# Designing a nanobody against an ArsR family regulator

The target was an ArsR family transcriptional regulator from the TACK group, or possibly one domain of it.

Target sequence: MEPILEILKDGKWHSIKEIEEKTKLHEYKLQIIIGFLTNFNFVEMRKDRGEIKAAPDFLRIIRTEKPK

Starting nanobody, numbered sequentially along the chain: QVQLQESGGGLVQAGGSLRLSCAASGGTSSIYDVGWFRQAPGKEREFVAASDLRTGDTYYADSVRGRFTISRDNAKNTVYLEMNSLKPEDTAVYYCAAETRFRFFVTRPENWAFWGQGTQVTVSS

Co-folded model of the target and the binder:
Amino acid sequence: MEPILEILKDGKWHSIKEIEEKTKLHEYKLQIIIGFLTNFNFVEMRKDRGEIKAAPDFLRIIRTEKPK
Amino acid sequence: QVQLQESGGGLVQAGGSLRLSCAASGGTSSIYDVGWFRQAPGKEREFVAASDLRTGDTYYADSVRGRFTISRDNAKNTVYLEMNSLKPEDTAVYYCAAETRFRFFVTRPENWAFWGQGTQVTVSS
Repeated sequence: MEPILEILKDGKWHSIKEIEEKTKLHEYKLQIIIGFLTNFNFVEMRKDRGEIKAAPDFLRIIRTEKPK
Repeated sequence: QVQLQESGGGLVQAGGSLRLSCAASGGTSSIYDVGWFRQAPGKEREFVAASDLRTGDTYYADSVRGRFTISRDNAKNTVYLEMNSLKPEDTAVYYCAAETRFRFFVTRPENWAFWGQGTQVTVSS
């Protein structure tokens, strides 16, 4: 979860392939995590391109949270 | 299990319009994405259009963008494909599809678990 949030903090579109490479998470785990984020409207999707971006309200939340 | 039934196919003149329907039943509350694919004789099944039912986002193949519209009637559990400005190249069997798991891509036939039987669309010149 944390590595994905760090990628999303820039507020830009990121491909699923990029996220997989940077996080070293298997596609199955990414589908579970991103499916959860999508269900709560925390991310926006481009399903013709396989890209995600933090939704505006969620972006504000993840930029104010401090890692432990 | 999700069951899908297409209807509304037929013969139409080039430049004409046709609306396909896809009735969904069985576990329809679990559907993430609905879509339409088509297959011409001797060709692979190709993506036409899709809708993410949670967000309302829609996606179209470049070959149909601006001519086809995917829409939904939630009360009837029915998905539509409105086809305008039809061309002979649109002739194919059209398949409705549904997926109940989150998928990163909607354009790949292998990402879709549930399929209808297909309805023939024939566009004559």

All structures and outcomes here were computed, and none was tested experimentally.

1. The variant with F104M and T107R was predicted to fall far short of the starting design, which served as the reference. In the binder's CDR3, Phe104 had rested against target Ile16, Glu27, Leu30, Gln31 and Ile34, and Thr107 against target Asp48. Arginine might seem a natural partner for that aspartate, but no reliable binding pose emerged, and neither substitution was kept.

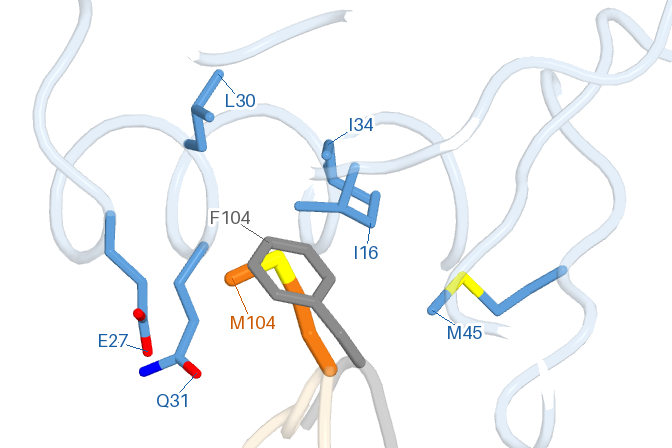
F104M near target Ile16, Leu30 and Ile34, with the old side chain gray, the new one orange and target residues blue. The close-ups each come from a single predicted structure, whose polar contacts are dashed; a bond that most other predictions lack is treated as absent in the text.

2. With Y59K and F102Y, the nanobody was expected to bind far less avidly than the reference. Its CDR2 Tyr59 had lain along target Arg46, Lys47 and Asp48, hydrogen bonding to the Lys47 backbone. Its CDR3 Phe102 had covered target Gln31, Ile34, Gly35, Thr38 and Met45. With one ring removed and the other made more polar, the variant could not be placed with confidence.

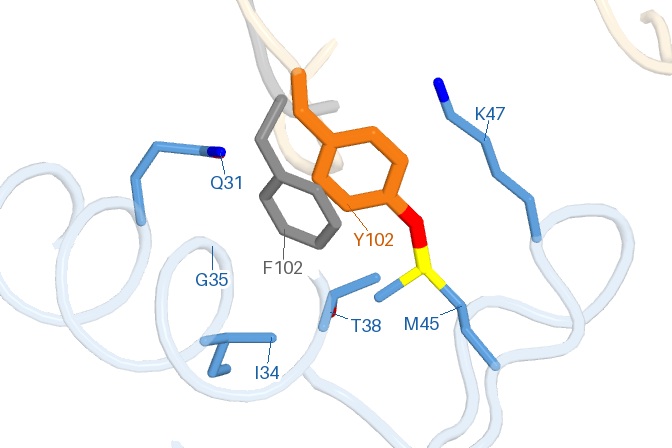
F102Y beside target Ile34, Gly35 and Thr38.

3. The variant combining T55S, R103K and F104L was modelled as the stronger binder. Binder position 55 made no lasting contact, and position 103 only grazed the target before and after. Leu104 gave up target Leu30 but kept Ile16, Glu27, Gln31 and Ile34, and its backbone gained a hydrogen bond to Gln31. Binder Phe105 now reached target Ile16, and binder Arg108 formed a salt bridge with target Glu27. The smaller leucine may have let CDR3 settle more closely, though it was not tested alone. This variant became the reference.

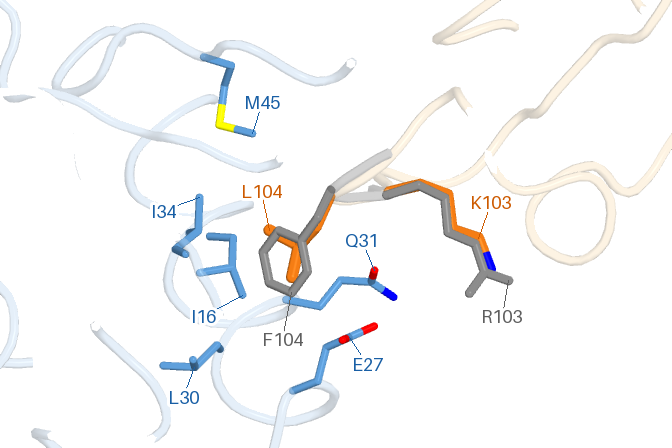
F104L and R103K with target Ile16, Glu27, Gln31 and Ile34.

4. D57E and F102H made for a much worse predicted binder, with no dependable pose. Binder Asp57 had only brushed target Met45, whereas Phe102 had spanned that residue and the target helix around Gly35. A smaller, polar histidine plausibly suited this largely nonpolar patch poorly, although a cost from D57E could not be excluded.

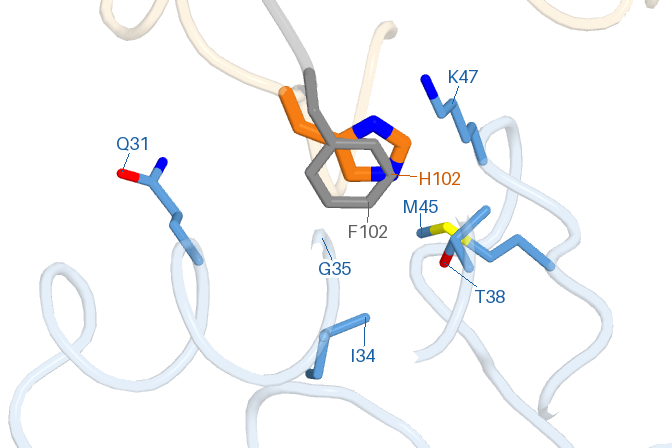
F102H facing target Ile34, Gly35 and Met45.

5. For the variant with Y59N and V106G, computed affinity declined sharply, and the pose was uncertain. In the reference, binder Tyr59 lay against target residues 46 to 48 and hydrogen bonded to the Met45 backbone. Binder Val106 touched target Lys47 and shared a backbone hydrogen bond with it. Glycine could in principle keep that bond, but it offered no side chain and may have loosened the loop, while asparagine lacked tyrosine's broad surface.

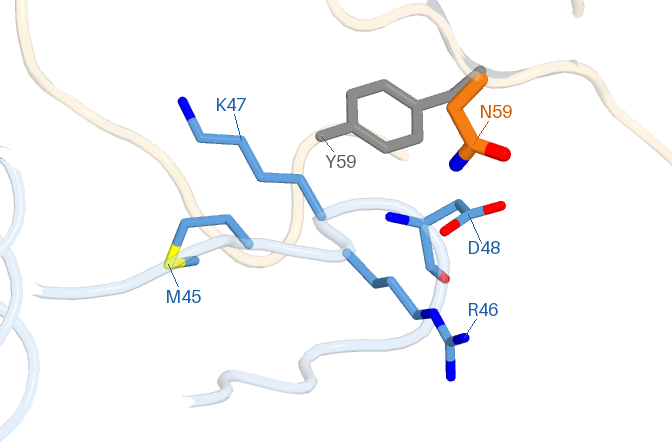
Y59N, overlaid on the earlier design's pose, with target Met45, Arg46, Lys47 and Asp48.

6. When D33G and F105W were examined, predicted binding was greatly diminished. The binder's CDR1 Asp33 had formed a salt bridge with target Lys47, and Phe105 had contacted target Ile16, Arg49 and Gly50. Glycine removed the charge and tryptophan demanded more room. Either could have explained the lack of a credible complex.

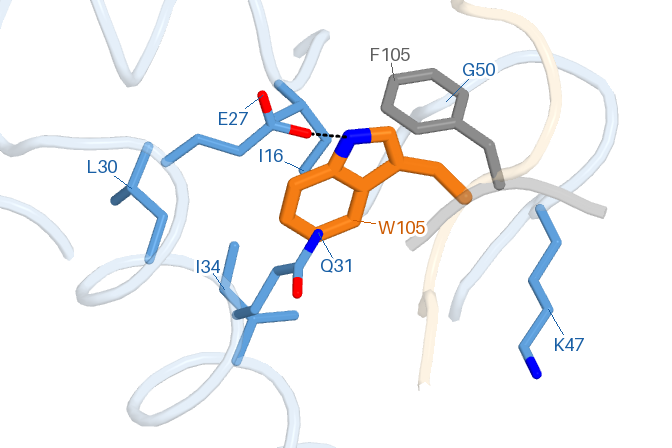
F105W among target Ile16, Lys47 and Gly50.

7. Set against a variant with D52G, F102Y and F105L, the reference remained the better predicted binder. Binder Asp52's salt bridge to target Lys47 disappeared. Tyr102 hydrogen bonded to target Thr38 but left Gln31 and Met45, and Leu105 held only target Arg49. Binder Lys103 gained a backbone hydrogen bond to target Lys47, yet the bonds from binder Arg54, Leu104 and Arg108 to target Asn39, Gln31 and Glu27, respectively, were lost. The new hydrogen bonds apparently did not repay these losses.

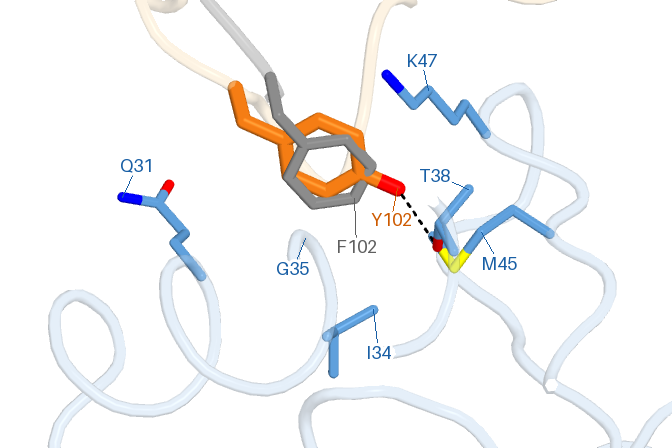
F102Y with target Gln31, Thr38, Met45 and Lys47.

8. The nanobody with F102W and F105Y was expected to bind much less avidly than the reference. Its Trp102 kept all of the phenylalanine's target neighbours and added Lys47, while Tyr105 retained only target Gly50. These contacts did not readily explain so large a drop, though the bulkier tryptophan may have fitted awkwardly.

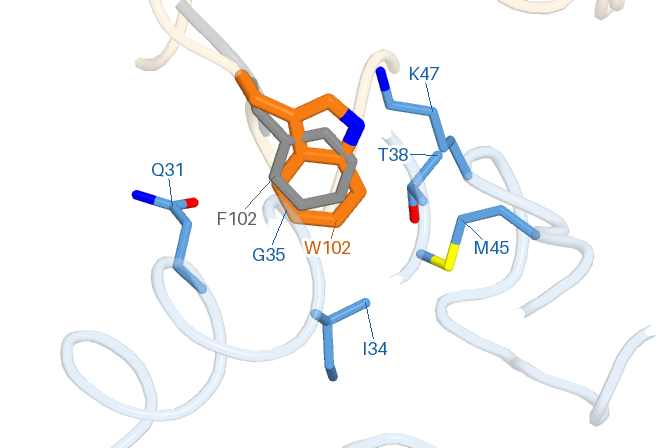
F102W against target Ile34, Gly35, Met45 and Lys47.

9. Built from the reference, the variant with F102I and F105H was modelled as by far the weaker binder. Its Ile102 made a backbone hydrogen bond to target Gln31 but leaned only on Gly35, and His105 touched only target Gly50. Binder Leu104 and Arg108 also lost their bonds to target Gln31 and Glu27. A branched side chain probably could not cover the helix as a flat ring had.

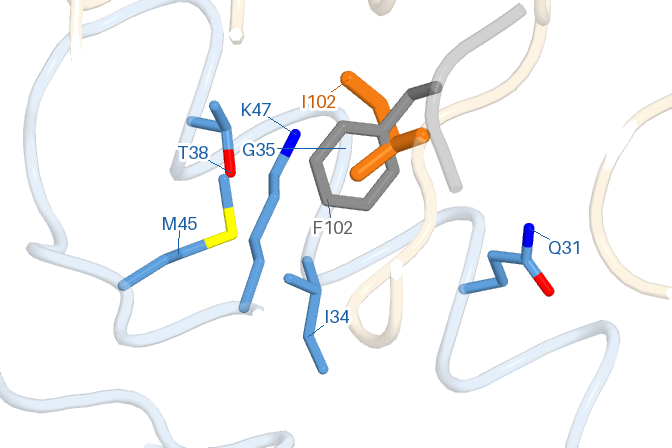
F102I next to target Gln31, Ile34 and Gly35.

10. Together, D33Y, F102L and V106G made for a far poorer binder in the prediction. They removed an acidic partner of target Lys47, the ring lying on the target helix, and the valine side chain that met Lys47. No trustworthy pose remained to show which loss mattered most.

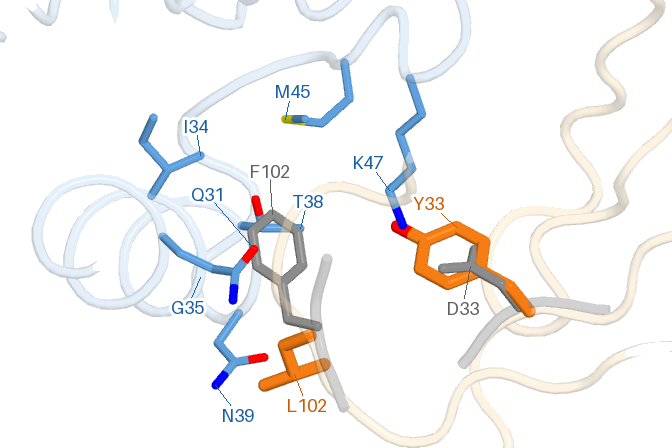
F102L and D33Y, overlaid on the earlier design's pose, with target Ile34, Thr38 and Lys47.

11. With D33I, D57N and Y59D, predicted affinity fell steeply, and no convincing complex formed. Isoleucine could not replace binder Asp33's salt bridge to target Lys47. Aspartate at binder position 59 removed a ring and may have brought negative charge near target Asp48. Binder Asp57 had had little contact to lose.

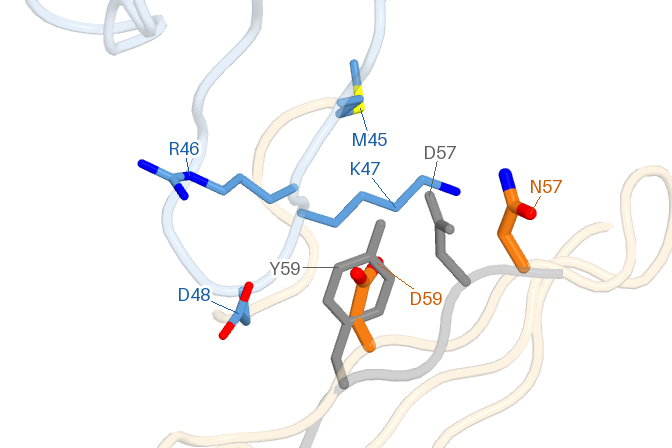
Y59D and D57N alongside target Met45, Arg46, Lys47 and Asp48.

12. Y59L and L104F were examined next, and modelled binding was severely reduced, leaving the pose unresolved. L104F restored a residue that the starting nanobody had accommodated near target Ile16 and Ile34. Suspicion therefore fell more on losing binder Tyr59 and its hydrogen bond to the target Met45 backbone, although the two effects were not separated.

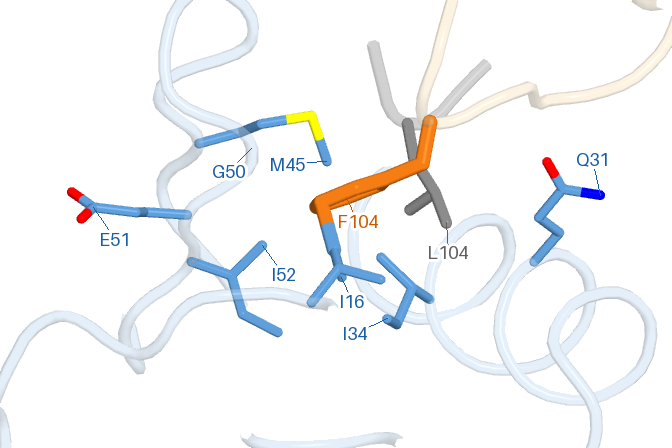
L104F near target Ile16, Gln31 and Ile34.

13. A variant with F102Y, L104V and F105L was predicted to be outperformed by the reference. Binder Tyr102 again hydrogen bonded to target Thr38 and lost Gln31. The shorter Val104 touched target Ile16, Ile34 and Gly50 but no longer Glu27 or Gln31, and Leu105 lost target Ile16. Binder Asp52 and Lys103 added contacts with target Lys47, but Arg108's salt bridge broke. The hold on the target helix seemed to have loosened.

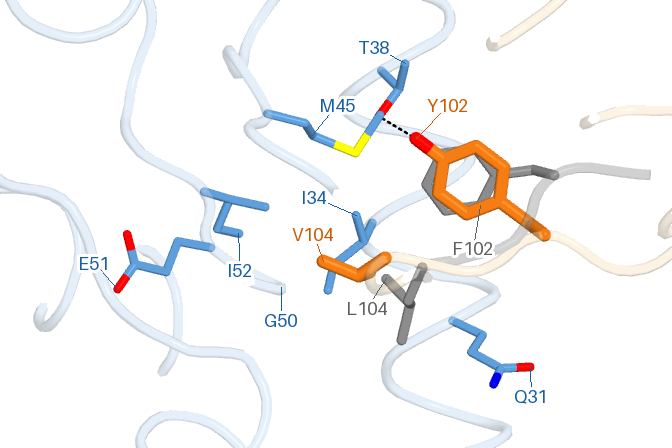
L104V and F102Y with target Gln31, Ile34, Thr38 and Gly50.

14. Carrying D52T, R54Y and Y59R, the nanobody was expected to bind far less tightly than the reference. These CDR2 positions had supplied a salt bridge to target Lys47 and hydrogen bonds to target Asn39 and the Met45 backbone. Losing an acid and placing arginine near target Arg46 and Lys47 may have been unfavorable, but the pose was too uncertain to tell.

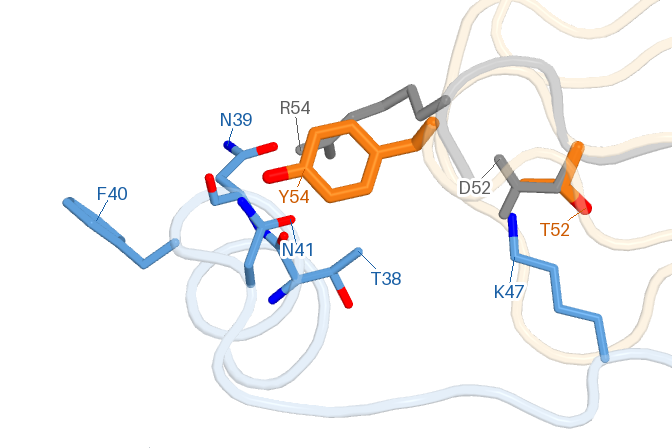
R54Y and D52T, overlaid on the earlier design's pose, with target Thr38, Asn39 and Lys47.

15. The variant with Y32F and F105Y was computed to be the stronger binder. Without its hydroxyl, binder residue 32 lost a hydrogen bond to target Asn39, while Tyr105 kept target Ile16 and Gly50 but not Arg49. The contacts did not explain the gain. Tolerance of Tyr105 here did suggest that Trp102 had been the main liability in variant 8. Both substitutions passed into the new reference.

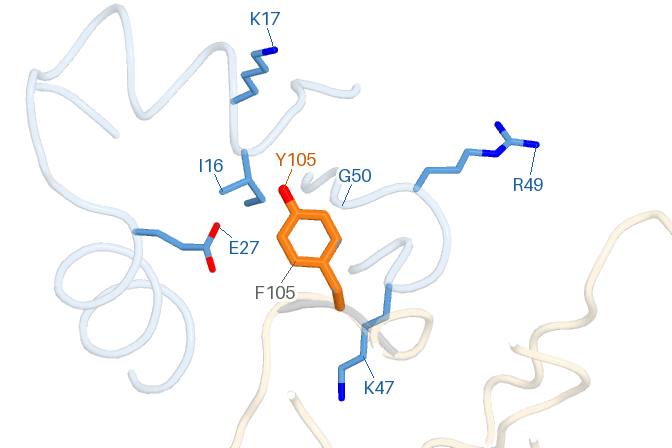
F105Y beside target Ile16, Arg49 and Gly50.

16. N111D and W112Y made for a better predicted binder. Neither binder position had been in steady contact with the target, and Tyr112 stayed out of contact. Asp111 sat near the like charge of target Glu27, normally a drawback. Binder Val106 gained contact with target Asp48, while Tyr59 and Leu104 lost their hydrogen bonds to target Met45 and Gln31. The contacts gave no clear reason for the gain, which may have reflected a change in CDR3 shape. Both substitutions were kept.

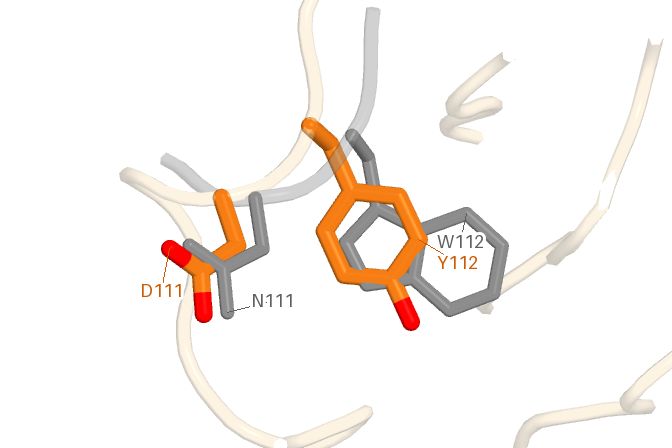
N111D and W112Y, with no target residue close enough to be drawn.

Variant 16 was the best design overall, carrying Y32F, T55S, R103K, F104L, F105Y, N111D and W112Y. It had a confidently modelled interface and was predicted to bind far better than the starting nanobody.

Final sequence: QVQLQESGGGLVQAGGSLRLSCAASGGTSSIFDVGWFRQAPGKEREFVAASDLRSGDTYYADSVRGRFTISRDNAKNTVYLEMNSLKPEDTAVYYCAAETRFKLYVTRPEDYAFWGQGTQVTVSS

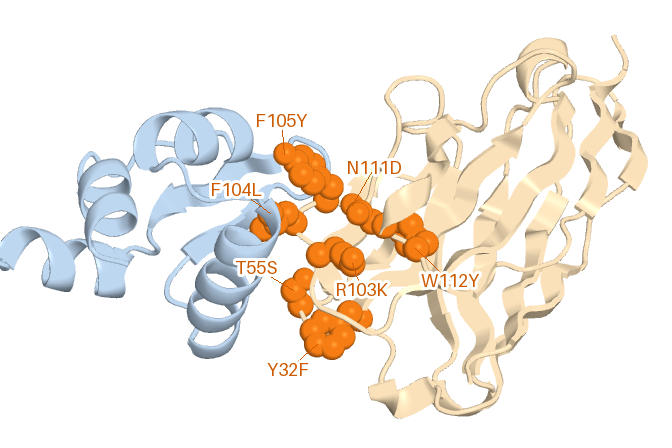
The final complex, with the target pale blue, the binder pale orange and side chains that differ from the start as orange spheres.

The predictions favored a binder that surrounded target Lys47, with acids at positions 33 and 52, tyrosine at 59, and backbone hydrogen bonds from Lys103 and Val106. Along the target helix, they favored the flat, nonpolar ring of binder Phe102, a medium-sized hydrophobic leucine at 104, and Arg108 paired with target Glu27. At binder position 105, phenylalanine or tyrosine could span target Ile16 and Gly50.

The changes to avoid were replacements of binder Asp33, Asp52, Tyr59, Phe102 or Val106. Every variant that altered one was predicted to bind worse, even when it gained a hydrogen bond, although none of these substitutions was tested alone. The predictions favored keeping that core and making conservative substitutions around it.